# Reading an antibody interface on the BAZ1A bromodomain

Target, the bromodomain of human BAZ1A (UniProt Q9NRL2): GGVHELSAFEQLVVELVRHDDSWPFLKLVSKIQVPDYYDIIKKPIALNIIREKVNKCEYKLASEFIDDIELMFSNCFEYNPRNTSEAKAGTRLQAFFHIQAQKL

Starting antibody Fv: VH: QVQLQESGPGLVKPSQTLSLTCTVSGYSISSGYYWHWIRQHPGKGLEWIGSIHRSGDTDYNPSLKSLVTISADTSKNQFSLKLSSVTAADTAVYYCARTDYYYGSHRYGMDVWGQGTTVTVSS VL: DIQMTQSPSSVSASVGDRVTITCKASQSISSYVAWYQQKPGKAPEPLIYDASSLESGVPSRFSGSGSGTDFTLTISSLQPEDFATYYCQQFYSTPYTFGQGTKLEIK

A model of the two together, with the target as the first chain:
């Protein structure tokens, strides 16, 4: 990671946040709204956390950044059946991410 | 200012295909998030038929899955419902509706509805 | 499929009364519930989205609450124009099912 690589991570995160299917991923899932979520998902993560990690220069390799984003999608698909609004959004946002990640 | 208006034949014979169109004015359908069809049987509640996402992906009620097609025509600012092999059980008021999206906000619900169009299936 | 069960099926009330309508989901659905008002011969109109958020232009006497399986629509002081049928709908998973409705009638 140099300055250019960190700028690329930030730009990619901004593109994900602006996508209209980002709504399930902006913040961590609420335990109040979804009481059993953290019994099932052991490594929770969300776009706001990933963005903070970019801002704090916590990613040394592009693979570490990609792994966190893929974990975010994997958590969504593990918790949510395919016919849920969250899984549908996740599928579309992940496809968009794969296109954008080609620039890394 | 967004308006949705259903149109199509009010009377359809059994075994025919019901075709309805929702015309959207004051808003581009390509800007919306989801576009839905809903029906209400006489004296009964509401039933979701299906939806089309702005990407073109469709979701259908499993009870109607093999019989339903929803499509969009962005050049005419319209989306449509086709329901094949209709019976008297398909007699209902048919509504189209929108789900909108606000950046950074979850606003899942049907925020604009058409006025409805009555369809009767009868010999 | 997620079943949405409304209670009561009907309620008779007077202007000024506080009215509460409940909607119970057959499984946990987070906050993915909307509420609609429907007057005879008219399309449903949106009242509440995301369980508790008021749609634009809806009077503040309407409120929604709940998460998980139990949801409530409350009218704090009933007005003459509030006599209608009310529906909840879940948006957690397809098919996006409605409750069977609650008819609010003048006493």
């Amino acid at each position: 990671g140099g300055v250019h690589e960190l700028s690329a991570f930030e730009q990619l995160v901004v593109e994900l946040v602006r996508h209209d299917d980002s709504w399930p991923f902006l913040k961590l899932v609420s335990k109040i709204q979804v009481p059993d979520y953290y019994d099932i998902i052991k490594k929770p993560i969300a776009l706001n956390i990933i963005r903070e990690k970019v801002n704090k220069c916590e990613y040394k390799l592009a693979s570490e950044f990609i792994d966190d984003i893929e974990l975010m999608f994997s958590n969504c698909f593990e918790y949510n059946p395919r016919n849920t609004s969250e899984a549908k959004a996740g599928t579309r946002l992940q496809a968009f991410f794969h296109i954008q990640a080609q620039k890394l | 200012q967004v308006q949705l208006q259903e149109s199509g034949p009010g009377l359809v014979k059994p075994s025919q295909t019901l075709s309805l169109t929702c015309t959207v004015s004051g808003y581009s359908i390509s800007s919306g998030y989801y576009w839905h069809w809903i029906r209400q049987h006489p004296g009964k509640g509401l039933e979701w038929i299906g939806s089309i996402h702005r990407s073109g992906d469709t979701d259908y009620n499993p009870s109607l899955k093999s019989l339903v097609t929803i499509s969009a025509d962005t050049s005419k600012n319209q989306f449509s419902l086709k329901l094949s092999s209709v019976t008297a059980a398909d007699t209902a008021v048919y509504y189209c509706a929108r789900t909108d999206y606000y950046y950074g906000s979850h606003r899942y619900g049907m925020d604009v509805w058409g006025q409805g169009t009555t369809v009767t299936v009868s010999s | 499929d997620i079943q949405m069960t409304q209670s009561p099926s009907s309620v008779s009330a007077s202007v000024g009364d506080r009215v509460t309508i409940t909607c119970k989901a057959s499984q946990s659905i987070s906050s993915y519930v909307a509420w609609y008002q429907q007057k005879p011969g008219k399309a449903p109109e949106p009242l509440i989205y995301d369980a508790s958020s008021l749609e634009s232009g809806v009077p503040s006497r309407f409120s929604g609450s709940g998460s998980g399986t139990d949801f409530t629509l409350t009218i704090s002081s009933l007005q003459p124009e509030d006599f209608a049928t009310y529906y909840c709908q879940q948006f957690y998973s397809t098919p996006y099912t409605f409750g069977q409705g609650t008819k609010l009638e003048i006493k």

In the starting model, the heavy-chain loop CDR-H3 lay against target Val17, Arg18, Asp20 and Trp23. Light-chain loops held target Asn83 to Glu86, while heavy-chain polar groups reached target Lys88 and Arg92. Numbering is sequential along each chain.

Nothing was measured experimentally: all structures and binding effects were computed predictions. Each trial mutated the best design so far, called the parent sequence, and was compared with it.

## CDR-H3 and the CDR-L1 edge

Trial 1 combined heavy-chain Tyr103→Trp with light-chain Ser30→Arg and Ser31→Thr, and was predicted to weaken binding greatly. Tyr103 had rested on target Val17 and Arg18, but the larger indole found no stable contact. Arg30 reached target Val34 and formed a salt bridge with Glu86, while Thr31, like serine, only grazed target Gln33. The antibody also shifted, losing the hydrogen bond from heavy-chain His53 to target Arg92 and the contact of heavy-chain Tyr108 with target Ser85.

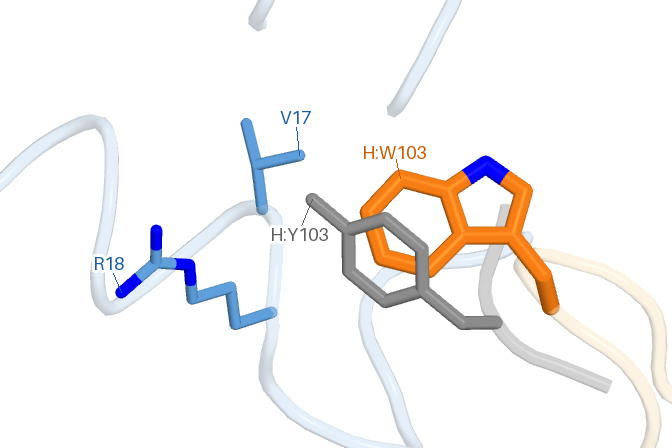
Heavy-chain Tyr103→Trp is shown with the old side chain gray, the new one orange, and target Val17 and Arg18 blue. In every panel, a dashed line is a polar contact in that particular model; the text follows the consensus of the predictions, so the two can differ.

Trial 2 paired heavy-chain Tyr103→Trp with heavy-chain Gly109→Ala, and the prediction was weaker binding. Position 109 made no lasting target contact either way, and tryptophan again gave up target Val17 and Arg18. That loss plausibly outweighed a new hydrogen bond from light-chain Thr94 to target Lys88. The starting design remained the parent sequence.

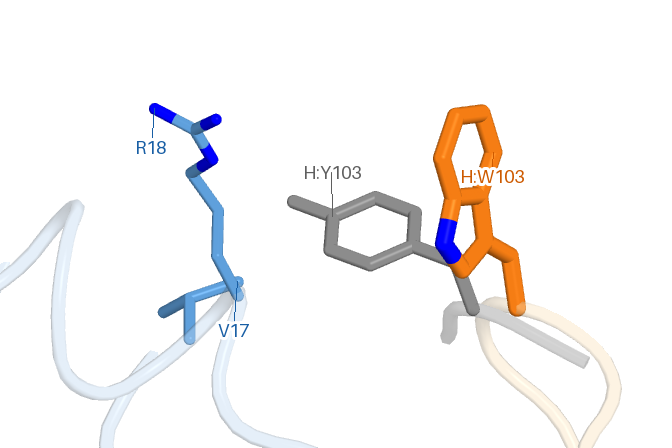
Heavy-chain Tyr103→Trp is shown beside target Val17 and Arg18.

In trial 3, heavy-chain Tyr108→Phe and light-chain Ser31→Thr were predicted to strengthen binding, and both were carried forward. Phe108 kept the ring against target Trp23 and Ser85, suggesting that the hydroxyl was dispensable. Thr31, with its extra methyl group, now settled against target Gln33. Either mutation could have supplied the gain.

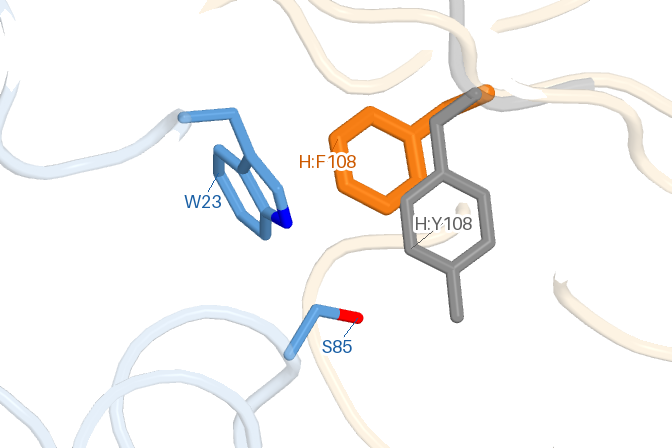
Heavy-chain Tyr108→Phe is shown with target Trp23 and Ser85.

Trial 4 introduced heavy-chain Tyr101→Phe and Tyr103→Trp with light-chain Ser30→Arg, leaving predicted binding about the same. Phe101 still lay against target Asp20. This time Trp103 engaged target Val17 and Leu26 and hydrogen-bonded to the Val17 backbone, while Arg30 again paired with target Glu86. Losses elsewhere may have cancelled these gains: heavy-chain Tyr33 left target Asp20, and light-chain Tyr96 lost its hydrogen bond to target Ser85. Nothing was kept.

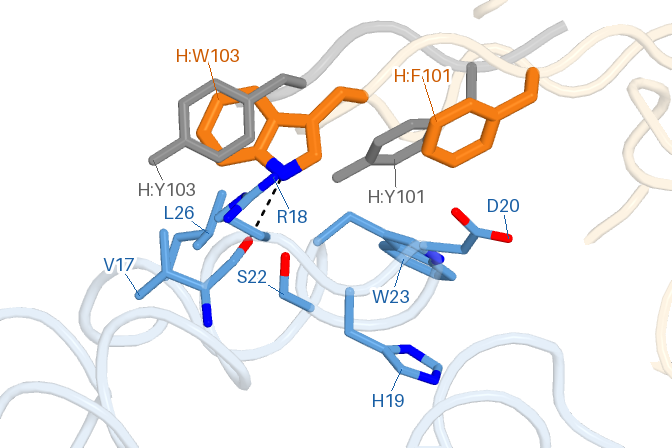
Heavy-chain Tyr103→Trp and Tyr101→Phe are shown with target residues including Val17, Asp20 and Leu26.

## CDR-H3 and CDR-L3 around target Trp23 and Ser85

Trial 5, heavy-chain Tyr102→Glu with light-chain Phe91→Trp, made little difference to predicted binding and was set aside. Neither residue at 102 engaged the target steadily. Position 91 bonded to target Ser85 through its backbone, which either aromatic residue could provide. Elsewhere, gains included a hydrogen bond from heavy-chain Tyr101 to the target Asp20 backbone, and losses included one from heavy-chain Tyr34 to target Arg92.

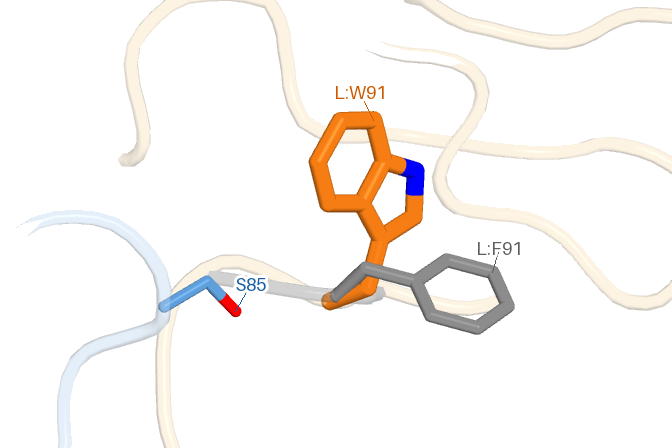
Light-chain Phe91→Trp is shown next to target Ser85.

Trial 6 brought together heavy-chain Tyr102→Glu, Tyr103→Trp and His106→Phe with light-chain Ser30→Arg and Ser93→Ala. The set was predicted to strengthen binding slightly and became the parent sequence. Trp103 covered target Val17 and Arg18, where the outgoing tyrosine had reached only Val17. Phe106 offered target Trp23 a less polar ring than histidine.

Ser30 had merely brushed target Gln33 and Val34, whereas the long, positive arginine lay along Val34 and paired with Glu86. Ala93 retained the contacts with target Asn83 and Thr84, and Glu102 stayed unengaged. No mutation could be credited individually.

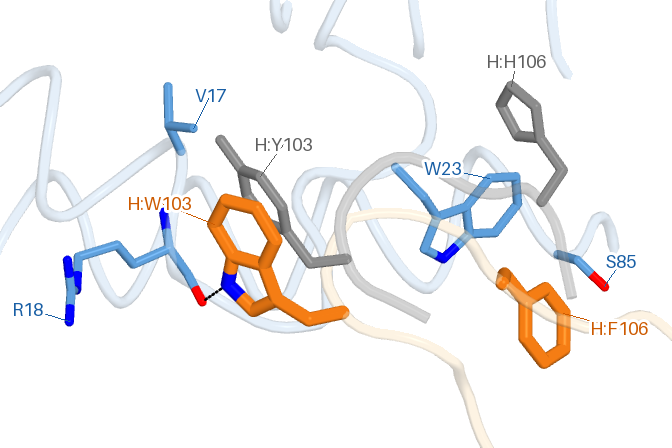
Heavy-chain Tyr103→Trp and His106→Phe are shown with target Val17, Arg18, Trp23 and Ser85.

With heavy-chain Met110→Phe and light-chain Glu55→Gln and Phe91→Trp, trial 7 left predicted binding essentially level and was not adopted. Positions 110 and 55 had no stable target partner, and Trp91 preserved the backbone bond to target Ser85. Other contacts were traded: for example, heavy-chain Phe108 gained target Ser85, while heavy-chain Trp103 came away from target Val17 and Arg18.

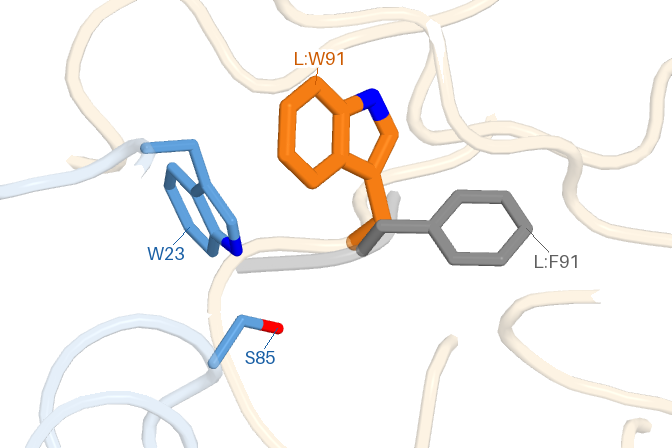
Light-chain Phe91→Trp is shown with target Trp23 and Ser85.

Trial 8 made heavy-chain Phe106→His and light-chain Phe91→Trp and Ala93→Gly, which were predicted to weaken binding and were dropped. His106 still met target Trp23, and Trp91 kept its backbone bond. Glycine, however, only skimmed target Asn83 and Thr84, where alanine had sat closely. Losing a methyl group and loosening the backbone could explain the decline, although the more polar ring at 106 or the bulkier one at 91 may have contributed.

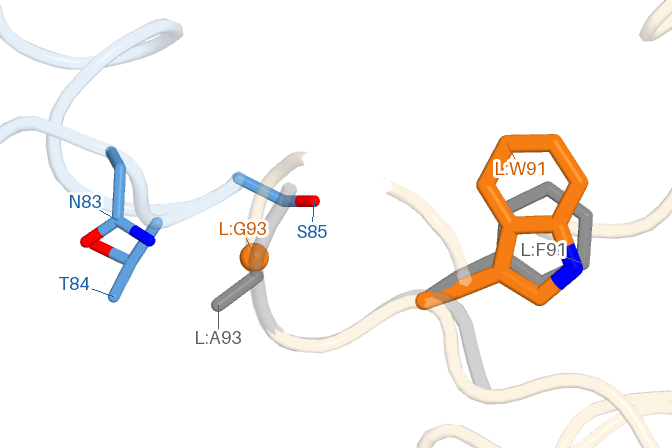
Light-chain Ala93→Gly and Phe91→Trp are shown beside target Asn83, Thr84 and Ser85.

For trial 9, light-chain Thr31→Asn, Glu55→Gln and Phe91→Trp, the prediction was slightly weaker binding, so the parent sequence stood. Thr31 no longer had a steady contact in this background, and asparagine only grazed target Gln33. Contacts at 55 and 91 were unchanged, and heavy-chain Asp57 even gained a salt bridge to target Arg92. The contacts did not explain the decline.

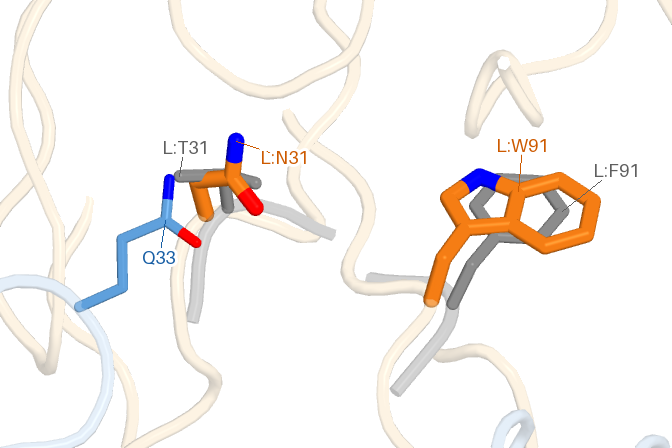
Light-chain Phe91→Trp and Thr31→Asn are shown with target Gln33.

Trial 10 tested heavy-chain Tyr101→Phe with light-chain Phe91→Trp; predicted binding hardly moved, and neither was retained. Phe101 stayed against target Asp20, suggesting, as in trial 4, that the hydroxyl added little. Trp91 held its backbone bond. Heavy-chain Phe106 picked up target Ser85, while heavy-chain Tyr33 lost target Asp20.

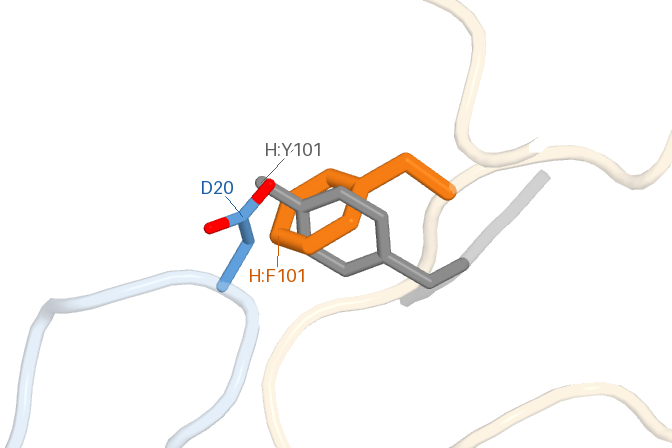
Heavy-chain Tyr101→Phe is shown beside target Asp20.

## The body of CDR-H3 and the light-chain loops

Heavy-chain Ser105→Thr and Met110→Leu made up trial 11, and were predicted to strengthen binding. Both entered the parent sequence. Position 105 remained at the fringe of target Trp23, and 110 still lacked a stable target contact, so their own contacts offered no explanation. Nearby heavy-chain Phe108 did gain contact with target Ser85. The branched side chains may have helped to position the loop, but their effects were not separated.

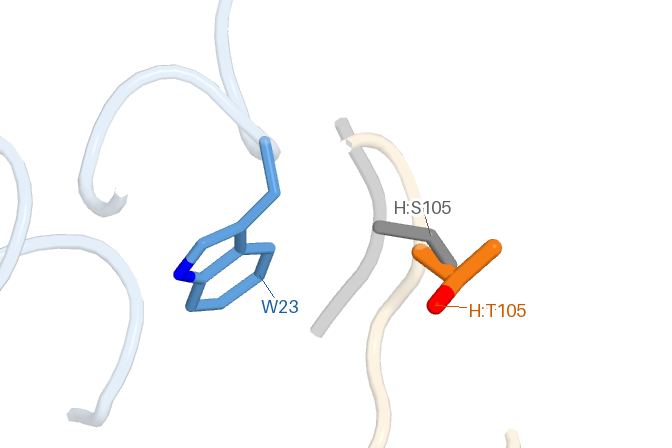
Heavy-chain Ser105→Thr is shown near target Trp23.

In trial 12, light-chain Glu55→Gln and Phe91→Trp were predicted to leave binding much as it was, and were not kept. Neutralizing position 55 created no target contact, and the larger ring at 91 added nothing to the backbone bond with target Ser85.

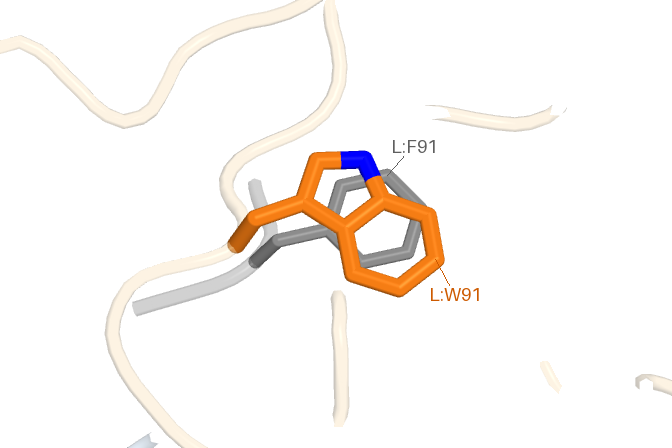
Light-chain Phe91→Trp is shown with no target residue close enough to draw.

Trial 13 combined heavy-chain Tyr101→Glu and Trp103→Phe with light-chain Ala93→Gln. It was predicted to weaken binding greatly and was discarded. Trp103 had spanned target Val17, Arg18 and Leu26 and hydrogen-bonded to the Val17 backbone. Phenylalanine, smaller and lacking the indole NH, sustained none of this. Glu101 still touched target Asp20, probably bringing like charges uncomfortably close. Gln93 kept target Asn83 and Thr84, while heavy-chain Phe108 lost target Ser85. The heavy-chain mutations seemed the likelier causes, though neither was isolated.

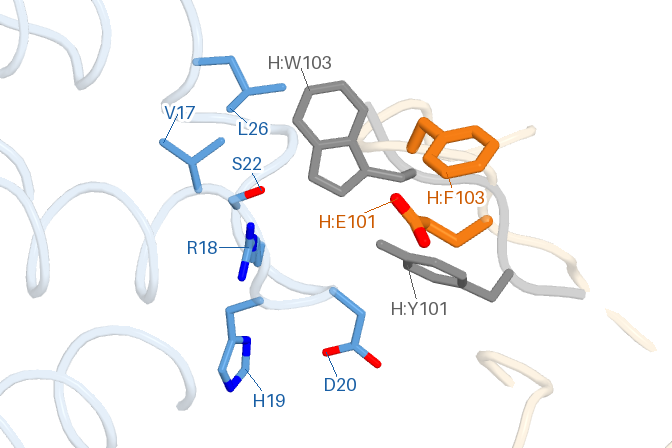
Heavy-chain Trp103→Phe and Tyr101→Glu are shown with target residues including Val17, Arg18, Asp20 and Leu26.

Trial 14 applied heavy-chain Thr105→Ser and Leu110→Met with light-chain Phe91→Trp; predicted binding weakened slightly, and the parent sequence was retained. Contacts at the mutated positions stayed the same, but heavy-chain Phe106 replaced Phe108 against target Ser85. Since this trial reversed trial 11, the result fitted a loop-supporting role for the threonine and leucine pair.

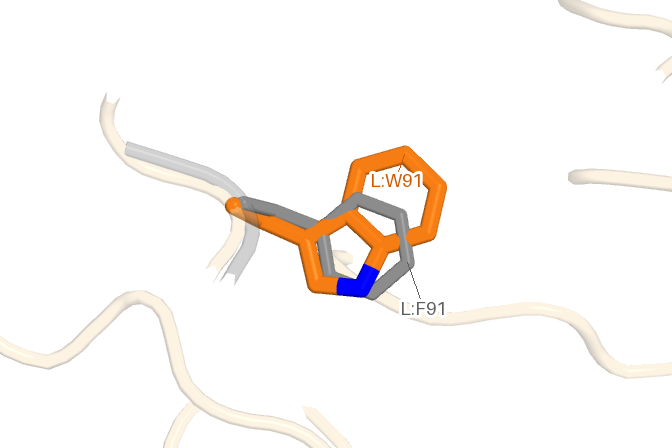
Light-chain Phe91→Trp is shown without target residues, as none lay near enough.

## The whole interface

The best design came from trial 11 and was predicted to bind far more strongly than the start. It carried heavy-chain Tyr102→Glu, Tyr103→Trp, Ser105→Thr, His106→Phe, Tyr108→Phe and Met110→Leu, plus light-chain Ser30→Arg, Ser31→Thr and Ser93→Ala.

Final sequence: VH: QVQLQESGPGLVKPSQTLSLTCTVSGYSISSGYYWHWIRQHPGKGLEWIGSIHRSGDTDYNPSLKSLVTISADTSKNQFSLKLSSVTAADTAVYYCARTDYEWGTFRFGLDVWGQGTTVTVSS VL: DIQMTQSPSSVSASVGDRVTITCKASQSIRTYVAWYQQKPGKAPEPLIYDASSLESGVPSRFSGSGSGTDFTLTISSLQPEDFATYYCQQFYATPYTFGQGTKLEIK

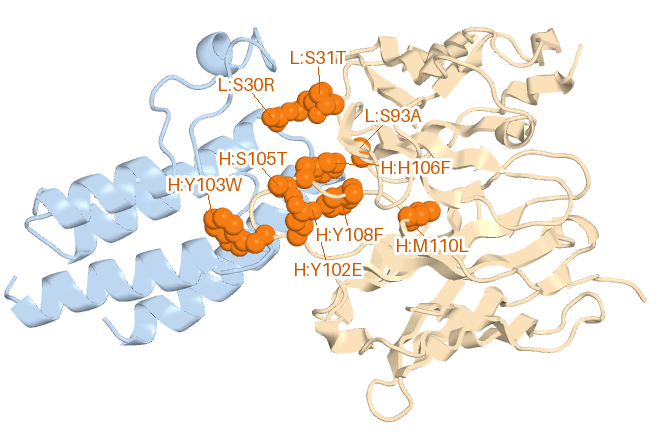
The final complex is shown with the target pale blue, the antibody pale orange and the mutated side chains as orange spheres.

The predictions favored an aromatic heavy-chain face: Tyr or Phe at 101 against target Asp20, Phe106 and Phe108 against target Trp23, and Trp103 across target Val17, Arg18 and Leu26. Trp103 appeared to depend on context, engaging only after heavy-chain Phe108 and light-chain Thr31 had arrived. Heavy-chain Thr105 and Leu110 were favored together, perhaps as loop support.

On the light chain, the preferred design placed Arg30 by target Glu86 and Ala93 against target Asn83 and Thr84, with the backbone of 91, 92 and 94 bonding to target Ser85 or Asn83. It also retained heavy-chain Arg54 and Asp59 opposite target Asp20 and Lys88, and hydrogen bonds from heavy-chain Tyr33, Tyr34 and His53.

The predictions disfavored combinations containing heavy-chain Glu101 and Phe103, or light-chain Gly93, and gave no reason to enlarge light-chain Phe91, whose contact came from its backbone.